Mutations in a nanobody against a Campylobacter DUF2695 domain-containing protein

The target is a DUF2695 domain-containing protein from Campylobacter.

Target sequence: MPELGDKFMQLFEILDAQLHEHGCDHSLKLTEQILVNLGVKDVLSVLAWLEEQGGYCDCEVMLNVEQKFEYLD

Starting nanobody, numbered sequentially along the chain: EVQLVESGGGLVQPGGSLRLSCAASGSFSSISKQAWYRQAPGKGRELVAGILSNGYIKYADSVKGRFTISRDNAKNTLYLQMNSLRPEDTAVYYCAFRIRLLGEPRARRYWGQGTLVTVSS

The two are predicted to dock like this:
């Protein structure tokens, strides 16, 4: 989903901060909330894709999925 | 500028041990992810072990009970103790830190140069 690249970078930034504050409950709860707040059109499809990449919980999104993204600068 | 310097790789026999180190230098306001990844020839890069700022630690299933991740926050250094090494652990090991630099609006992920671990008789 290349068209979502900047939204993924924003997700990682916000999720990082929220994990620090709230911890991980072994679900994608924080990730889902952030994607909704970022205006992602099909959040359920993005969550399914995240799971395919090894992101089954909020912490795993930061550990398994974030490493697949390249920063544009 | 951030630099991650890895050390501790090498050639070891099966059943042996190695300790990897990764030291971060630079002017940064926070570090939120510290992790080891590895890439074997012809394969994708996979998580080995990671620590998040909230204290969450994750190990890949293939290394649980054999590898231990640790860090020294005063020195911005990440370690990986690798015991009971197997030939399938052969890979280039990379450290990665997610760092927000002083004055920067977003954090970025930085990679070390990679250190080769070869497990062979």
């Amino acid at each position: 989903m290349p068209e979502l690249g900047d939204k993924f970078m924003q997700l990682f930034e916000i999720l990082d901060a929220q994990l620090h504050e709230h911890g991980c409950d072994h679900s994608l709860k924080l990730t889902e909330q952030i994607l909704v707040n970022l205006g992602v059109k099909d959040v359920l499809s993005v969550l399914a894709w995240l799971e395919e990449q090894g992101g089954y919980c909020d912490c795993e999104v930061m550990l398994n999925v974030e490493q697949k993204f390249e920063y544009l600068d | 500028e951030v630099q991650l310097v890895e050390s501790g790789g090498g050639l070891v026999q099966p059943g042996g041990s190695l300790r990897l180190s990764c030291a971060a230098s630079g002017s940064f306001s926070s570090i939120s992810k510290q992790a080891w990844y590895r890439q074997a020839p012809g394969k994708g890069r996979e998580l080995v072990a990671g620590i998040l700022s909230n204290g969450y630690i994750k190990y890949a299933d293939s290394v649980k009970g054999r590898f231990t991740i640790s860090r020294d926050n005063a020195k911005n250094t990440l370690y990986l103790q690798m015991n009971s090494l197997r030939p399938e652990d052969t890979a280039v090991y990379y450290c990665a830190f997610r760092i927000r630099l002083l004055g920067e609006p977003r954090a970025r992920r930085y990679w070390g140069q990679g250190t080769l671990v070869t497990v062979s008789s």

All structures and outcomes below come from computational prediction rather than measurement, and real binding may differ.

The first variant, K58->R + R108->S, has lower predicted affinity than the starting design. In CDR2, arginine keeps the lysine's salt bridge to target E60 and its packing against target L63. In CDR3, serine gives up the contact with target Y71 and the salt bridge to target D73. That loss is the likelier cause, although neither mutation is tested alone.

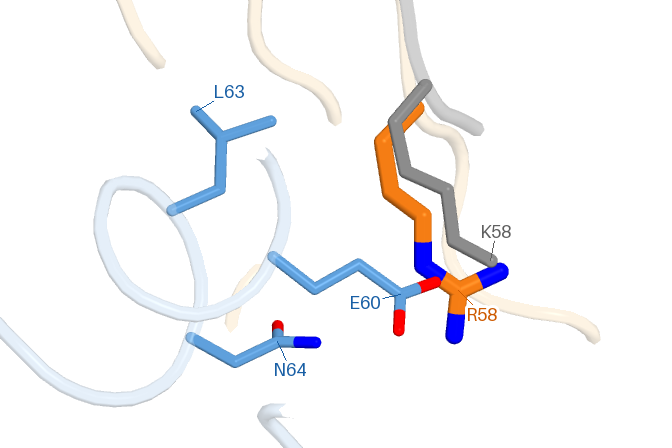
K58->R beside target E60, L63 and N64, with the old side chain in gray, the new one in orange and target residues in blue. Here and below, any dashes link polar atoms that lie close in one sampled model; some don't hold up in repeat predictions, and the text doesn't count them.

With A35->G in CDR1, predicted affinity is much lower than for the starting design. The alanine only grazes target L63, yet the glycine variant cannot be placed on the target with confidence. So slight a contact does not explain the result; the methyl group may instead support the nanobody's own fold.

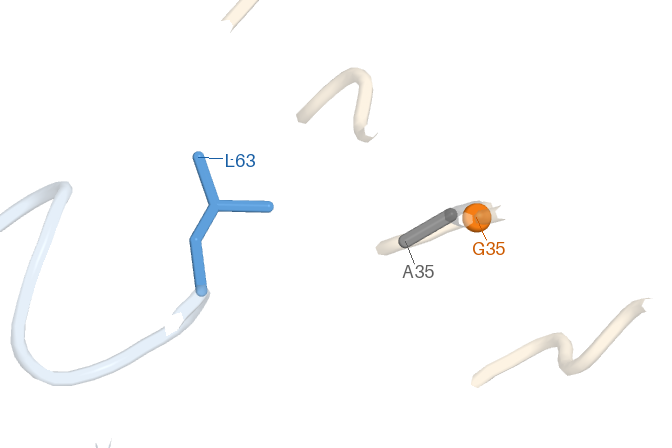
A35->G with target L63.

G50->E in CDR2 is expected to give a much weaker binder. The glycine lies at the edge of contact with target L63, and no reliable complex emerges with glutamate. There may be no room for a side chain here, particularly a charged one beside a hydrophobic residue.

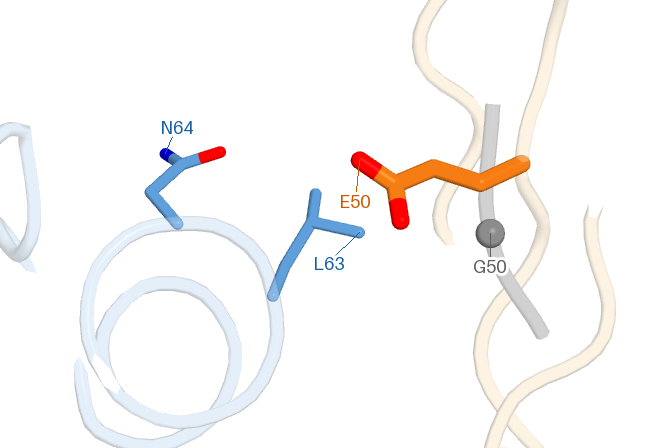
G50->E near target L63 and N64.

For S32->D + R109->N, predicted affinity is far lower. In CDR1, S32 hydrogen-bonds to target D16, which an aspartate could repel. In CDR3, R109 lies against target E66, Q67 and Y71, pairs with the charge of E66 and hydrogen-bonds to the backbone of E66 and F69. The variant's binding mode is uncertain, and either mutation could be responsible.

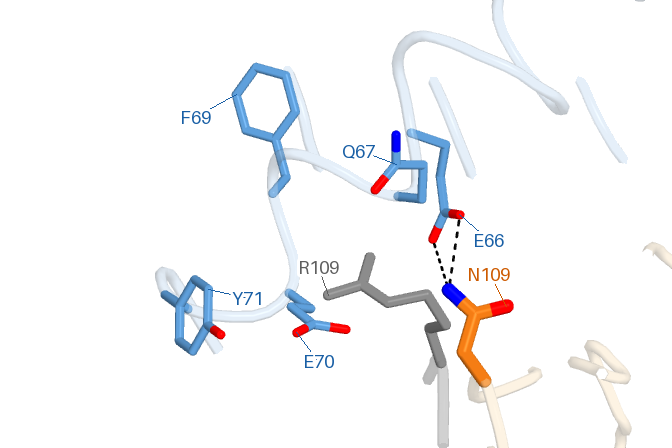
R109->N among target E66, Q67, F69, E70 and Y71.

R109->Y alone is expected to be a much weaker binder than the starting design. No dependable placement is found, so the new contacts are unknown. A rigid aromatic ring may be unable to follow the path that arginine takes across target E66, Q67 and Y71.

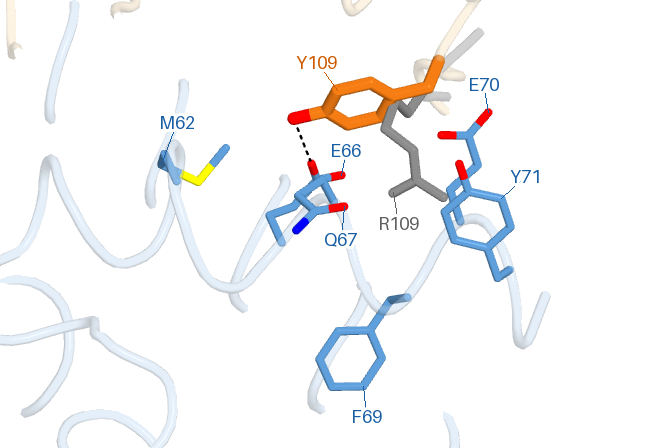
R109->Y with target M62, E66, Q67, F69, E70 and Y71.

Predicted affinity is higher with S53->D in CDR2. Serine hydrogen-bonds to target H20; aspartate keeps that bond and also packs against the histidine, while the neighboring binder residue N54 stops doing so. A carboxylate is a good hydrogen-bond acceptor for histidine, which may account for the gain. This variant becomes the best design so far, and D53 is carried forward.

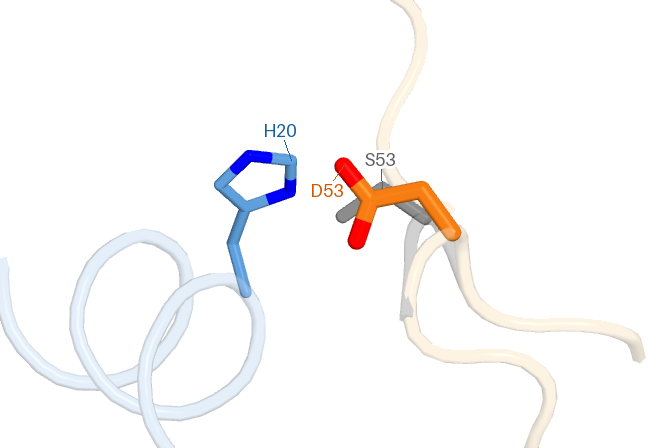
S53->D next to target H20.

R100->K + R109->K, both in CDR3, gives much lower predicted affinity than the best design so far. K100 fails to keep the salt bridge to target E13, and binder R98 and A107 lose their bonds to E13 as well. K109 retains the salt bridge to target E66 and bonds to the nearby backbone, but loses the packing on Q67 and a salt bridge to D73 that arginine makes in the D53 design. Keeping the charge is apparently not enough at one or both positions.

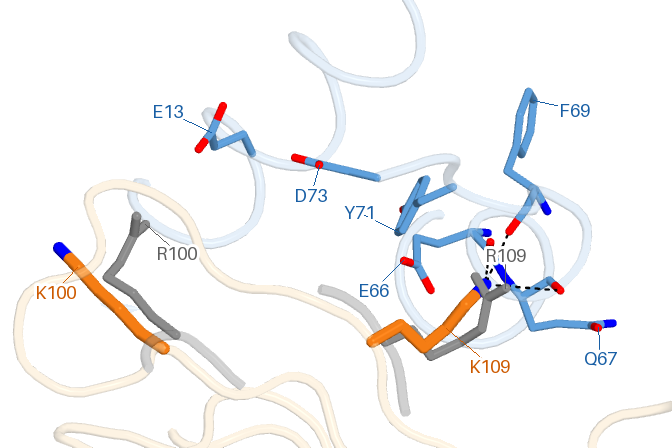
R109->K and R100->K with target E13, E66, Q67, F69, Y71 and D73.

The variant L52->A + A107->S is expected to bind much more weakly. L52 in CDR2 rests on target C59 and L63, while A107 in CDR3 hydrogen-bonds to target E13 through its backbone. Serine could in principle keep a backbone bond, so the loss of leucine's hydrophobic bulk is the more plausible cause. Without a trustworthy complex or separate tests, that remains an inference.

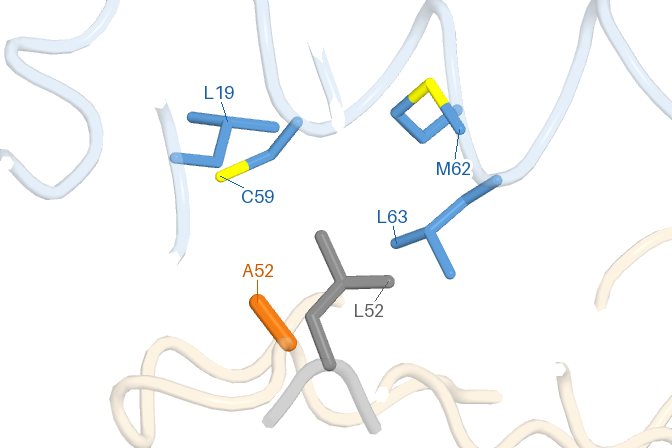
L52->A facing target L19, C59, M62 and L63.

Predicted affinity is also far lower for S32->N + G50->P, whose position on the target is unresolved. Asparagine lengthens the side chain that bonds to target D16, and proline restricts the backbone near target L63. The result fits a need for glycine at binder position 50, but does not isolate it.

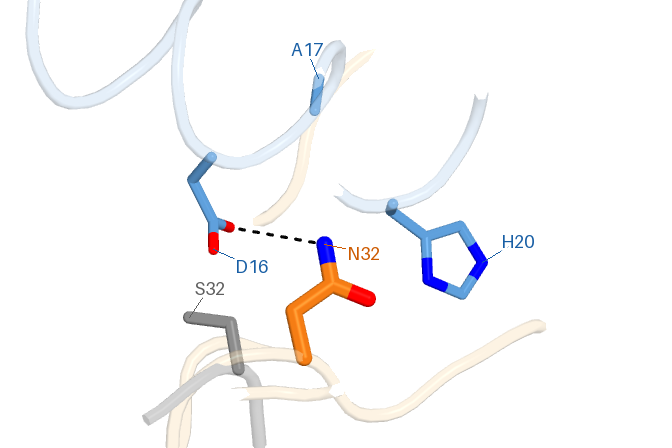
S32->N near target D16, A17 and H20.

G50->R + K58->S is expected to be a much weaker binder, and no convincing complex is obtained. Arginine adds bulk where glycine sits close to target L63, and serine can neither form the lysine's salt bridge to target E60 nor easily match its packing on L63. Both mutations could contribute.

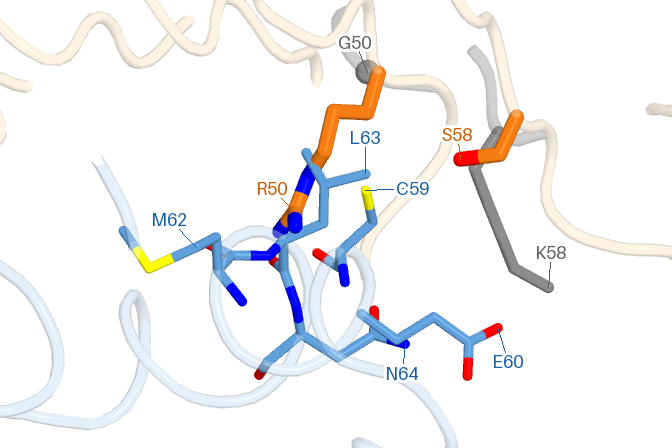
G50->R + K58->S laid onto the earlier design's pose, with target C59, E60, M62, L63 and N64.

R109->Y, now made in the D53 design, gives much lower predicted affinity. This time a complex is modelled: tyrosine hydrogen-bonds to target E66 and lies against E66 and E70, without the arginine's salt bridges or its packing on Q67 and Y71. Binder K33 also loses its salt bridge to E66, and binder R45 a hydrogen bond to Q67, suggesting that the ring disturbs its surroundings.

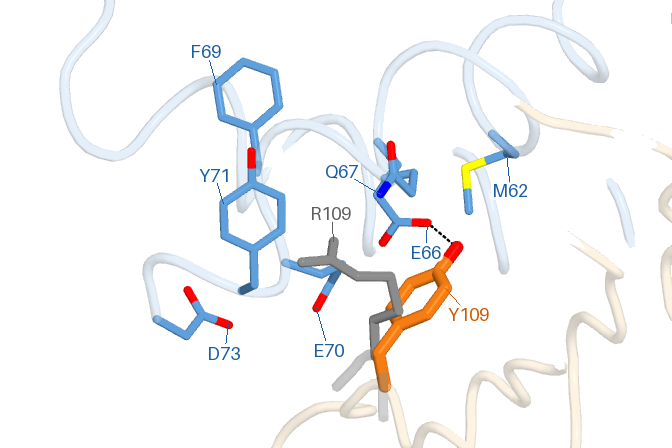
R109->Y among target M62, E66, Q67, F69, E70, Y71 and D73.

With D53->G + R100->S, the nanobody is expected to be a far weaker binder. Glycine scarcely reaches target H20, which aspartate both bonds to and packs against. Serine makes no lasting contact in place of the salt bridge to target E13, and binder A107 again loses its bond to E13. Two separate attachments are weakened together, so their shares are unknown.

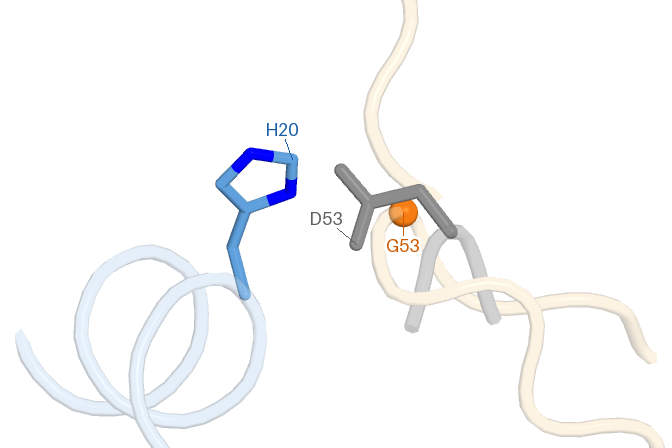
D53->G beside target H20.

R109->S has lower predicted affinity than the best design so far. The serine bonds to and touches target E70, but leaves the surface formed by E66, Q67 and Y71 and forms no salt bridges. It is probably too small to cover that patch, though it is tolerated better than tyrosine.

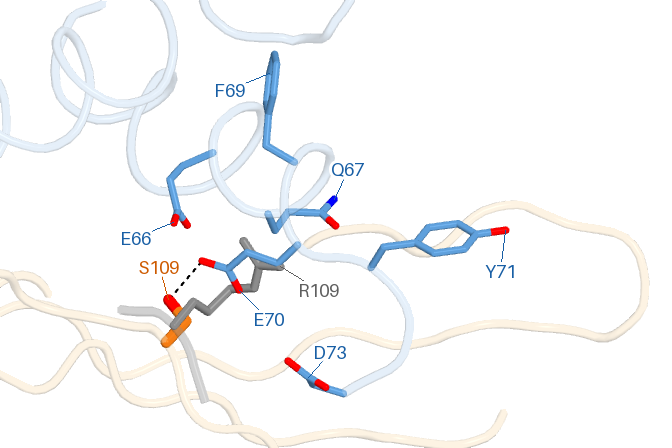
R109->S with target E66, Q67, F69, E70, Y71 and D73.

K33->N in CDR1 is expected to yield a weaker binder. Asparagine still touches target L63, but loses the salt bridge to target E66 and the hydrogen bond to the backbone of target M62. CDR2 contacts shift too, with binder L52 trading target C59 for L19 and binder Y56 trading target L63 for C24. The lysine's reach and charge seem to help hold this region in place.

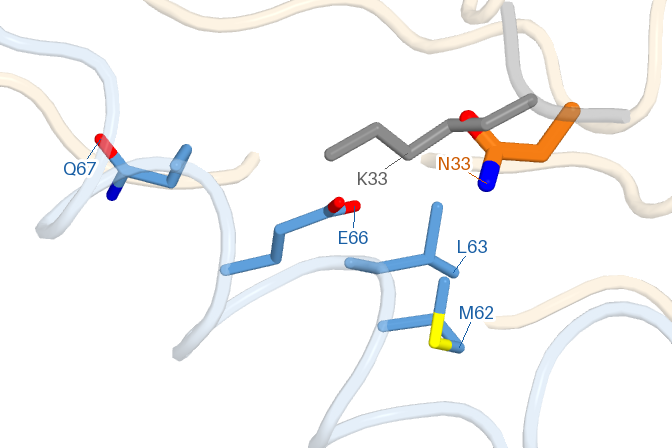
K33->N near target M62, L63, E66 and Q67.

For G50->V, predicted affinity is much lower, and the docking is again unreliable. Valine would be a chemical match for the nearby target L63, yet it fares poorly, as glutamate does. This points to limited space or a backbone that needs glycine, rather than to charge alone.

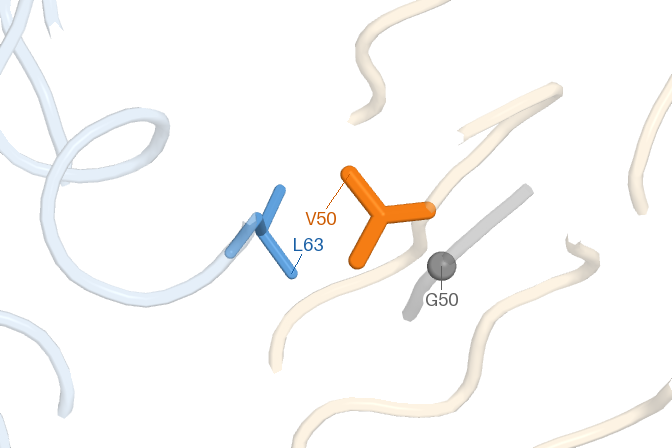
G50->V with target L63.

R106->H + R109->L, both in CDR3, is expected to be a stronger binder than the best design so far. Histidine packs against target E13 as arginine did. Leucine gives up the salt bridges and backbone hydrogen bonds but keeps the packing on target E66, Q67 and Y71, suggesting that covering this patch matters more than charge. Elsewhere, binder R98 gains packing on target D16, while binder D53 comes close to the like charge of D16. Neither mutation can be credited alone, and both are carried forward with D53.

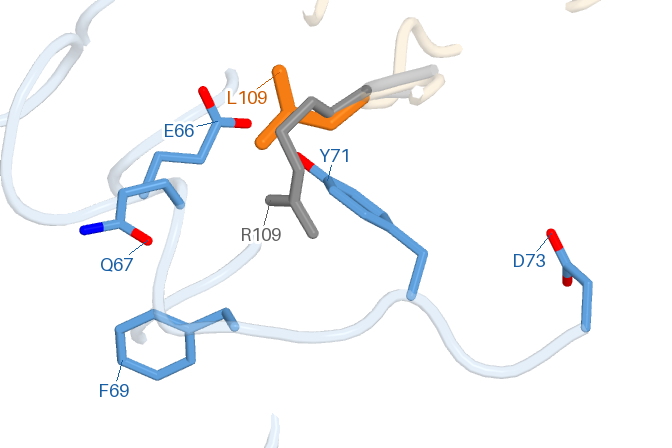
R109->L among target E66, Q67, F69, Y71 and D73.

Against this new best design, S32->L + L109->F has far lower predicted affinity. Leucine removes the hydroxyl that bonds to target D16, and phenylalanine puts a ring where L109 meets target E66, Q67 and Y71. No credible complex is available to inspect. The outcome echoes the tyrosine variants, but the mutation at position 32 could equally explain it.

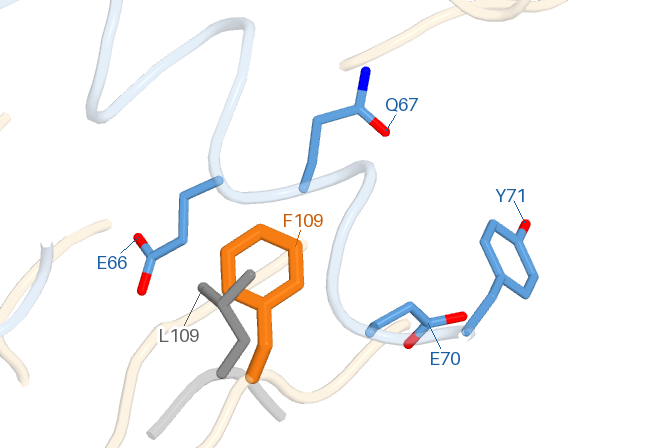
L109->F with target E66, Q67, E70 and Y71.

K58->L + L109->S is expected to be a weaker binder than the best design so far. L58 touches target E60 and L63 but cannot form the salt bridge. S109 hydrogen-bonds to target E66 in place of leucine's broad packing, and binder R98 no longer packs on target D16. The drop agrees with the earlier serine variant at 109, leaving the cost of L58 uncertain.

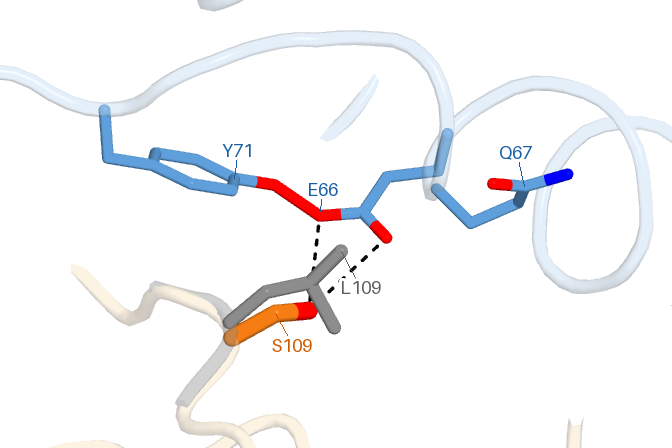
L109->S beside target E66, Q67 and Y71.

The best design overall carries S53->D + R106->H + R109->L. Its predicted affinity is higher than that of the starting nanobody, and its interface is modelled with moderate confidence.

Final sequence: EVQLVESGGGLVQPGGSLRLSCAASGSFSSISKQAWYRQAPGKGRELVAGILDNGYIKYADSVKGRFTISRDNAKNTLYLQMNSLRPEDTAVYYCAFRIRLLGEPHARLYWGQGTLVTVSS

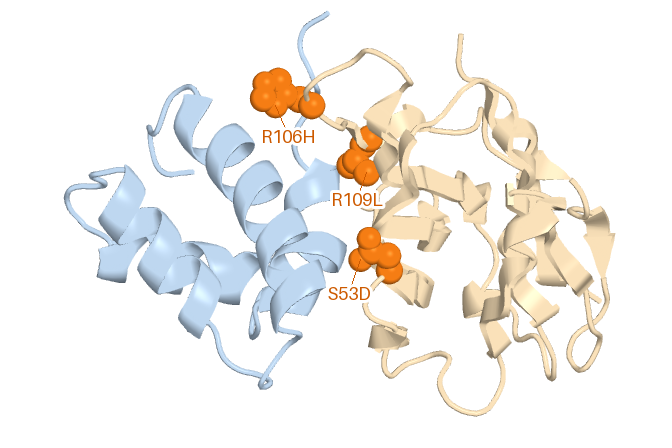
The whole final complex, with the target in pale blue, the binder in pale orange and side chains that differ from the start as orange spheres.

The predictions favor a binder that combines hydrophobic packing around target L63 with long, positively charged side chains for the target's acidic residues. Binder L52 and Y56 cover target C59 and L63, with framework Y37, R45, L47 and W111 meeting the target between L63 and Q67. Binder K33 pairs with target E66, K58 with E60, R100 with E13, R108 with D73, and R98 with E13, D16 and E66. Of these salt bridges, only that of K33 is probed by a single mutation.

Target H20 favors aspartate over serine at binder position 53. At position 109, the preferred side chain appears to be a nonaromatic one that packs on target E66, Q67 and Y71 together, as arginine does and as leucine does in the variant with H106. Small polar residues and aromatic rings are disfavored there. The predictions also argue against replacing binder G50 or trimming A35. Binder S32, which bonds to target D16, and L52 are best kept too, although that evidence comes only from paired mutations.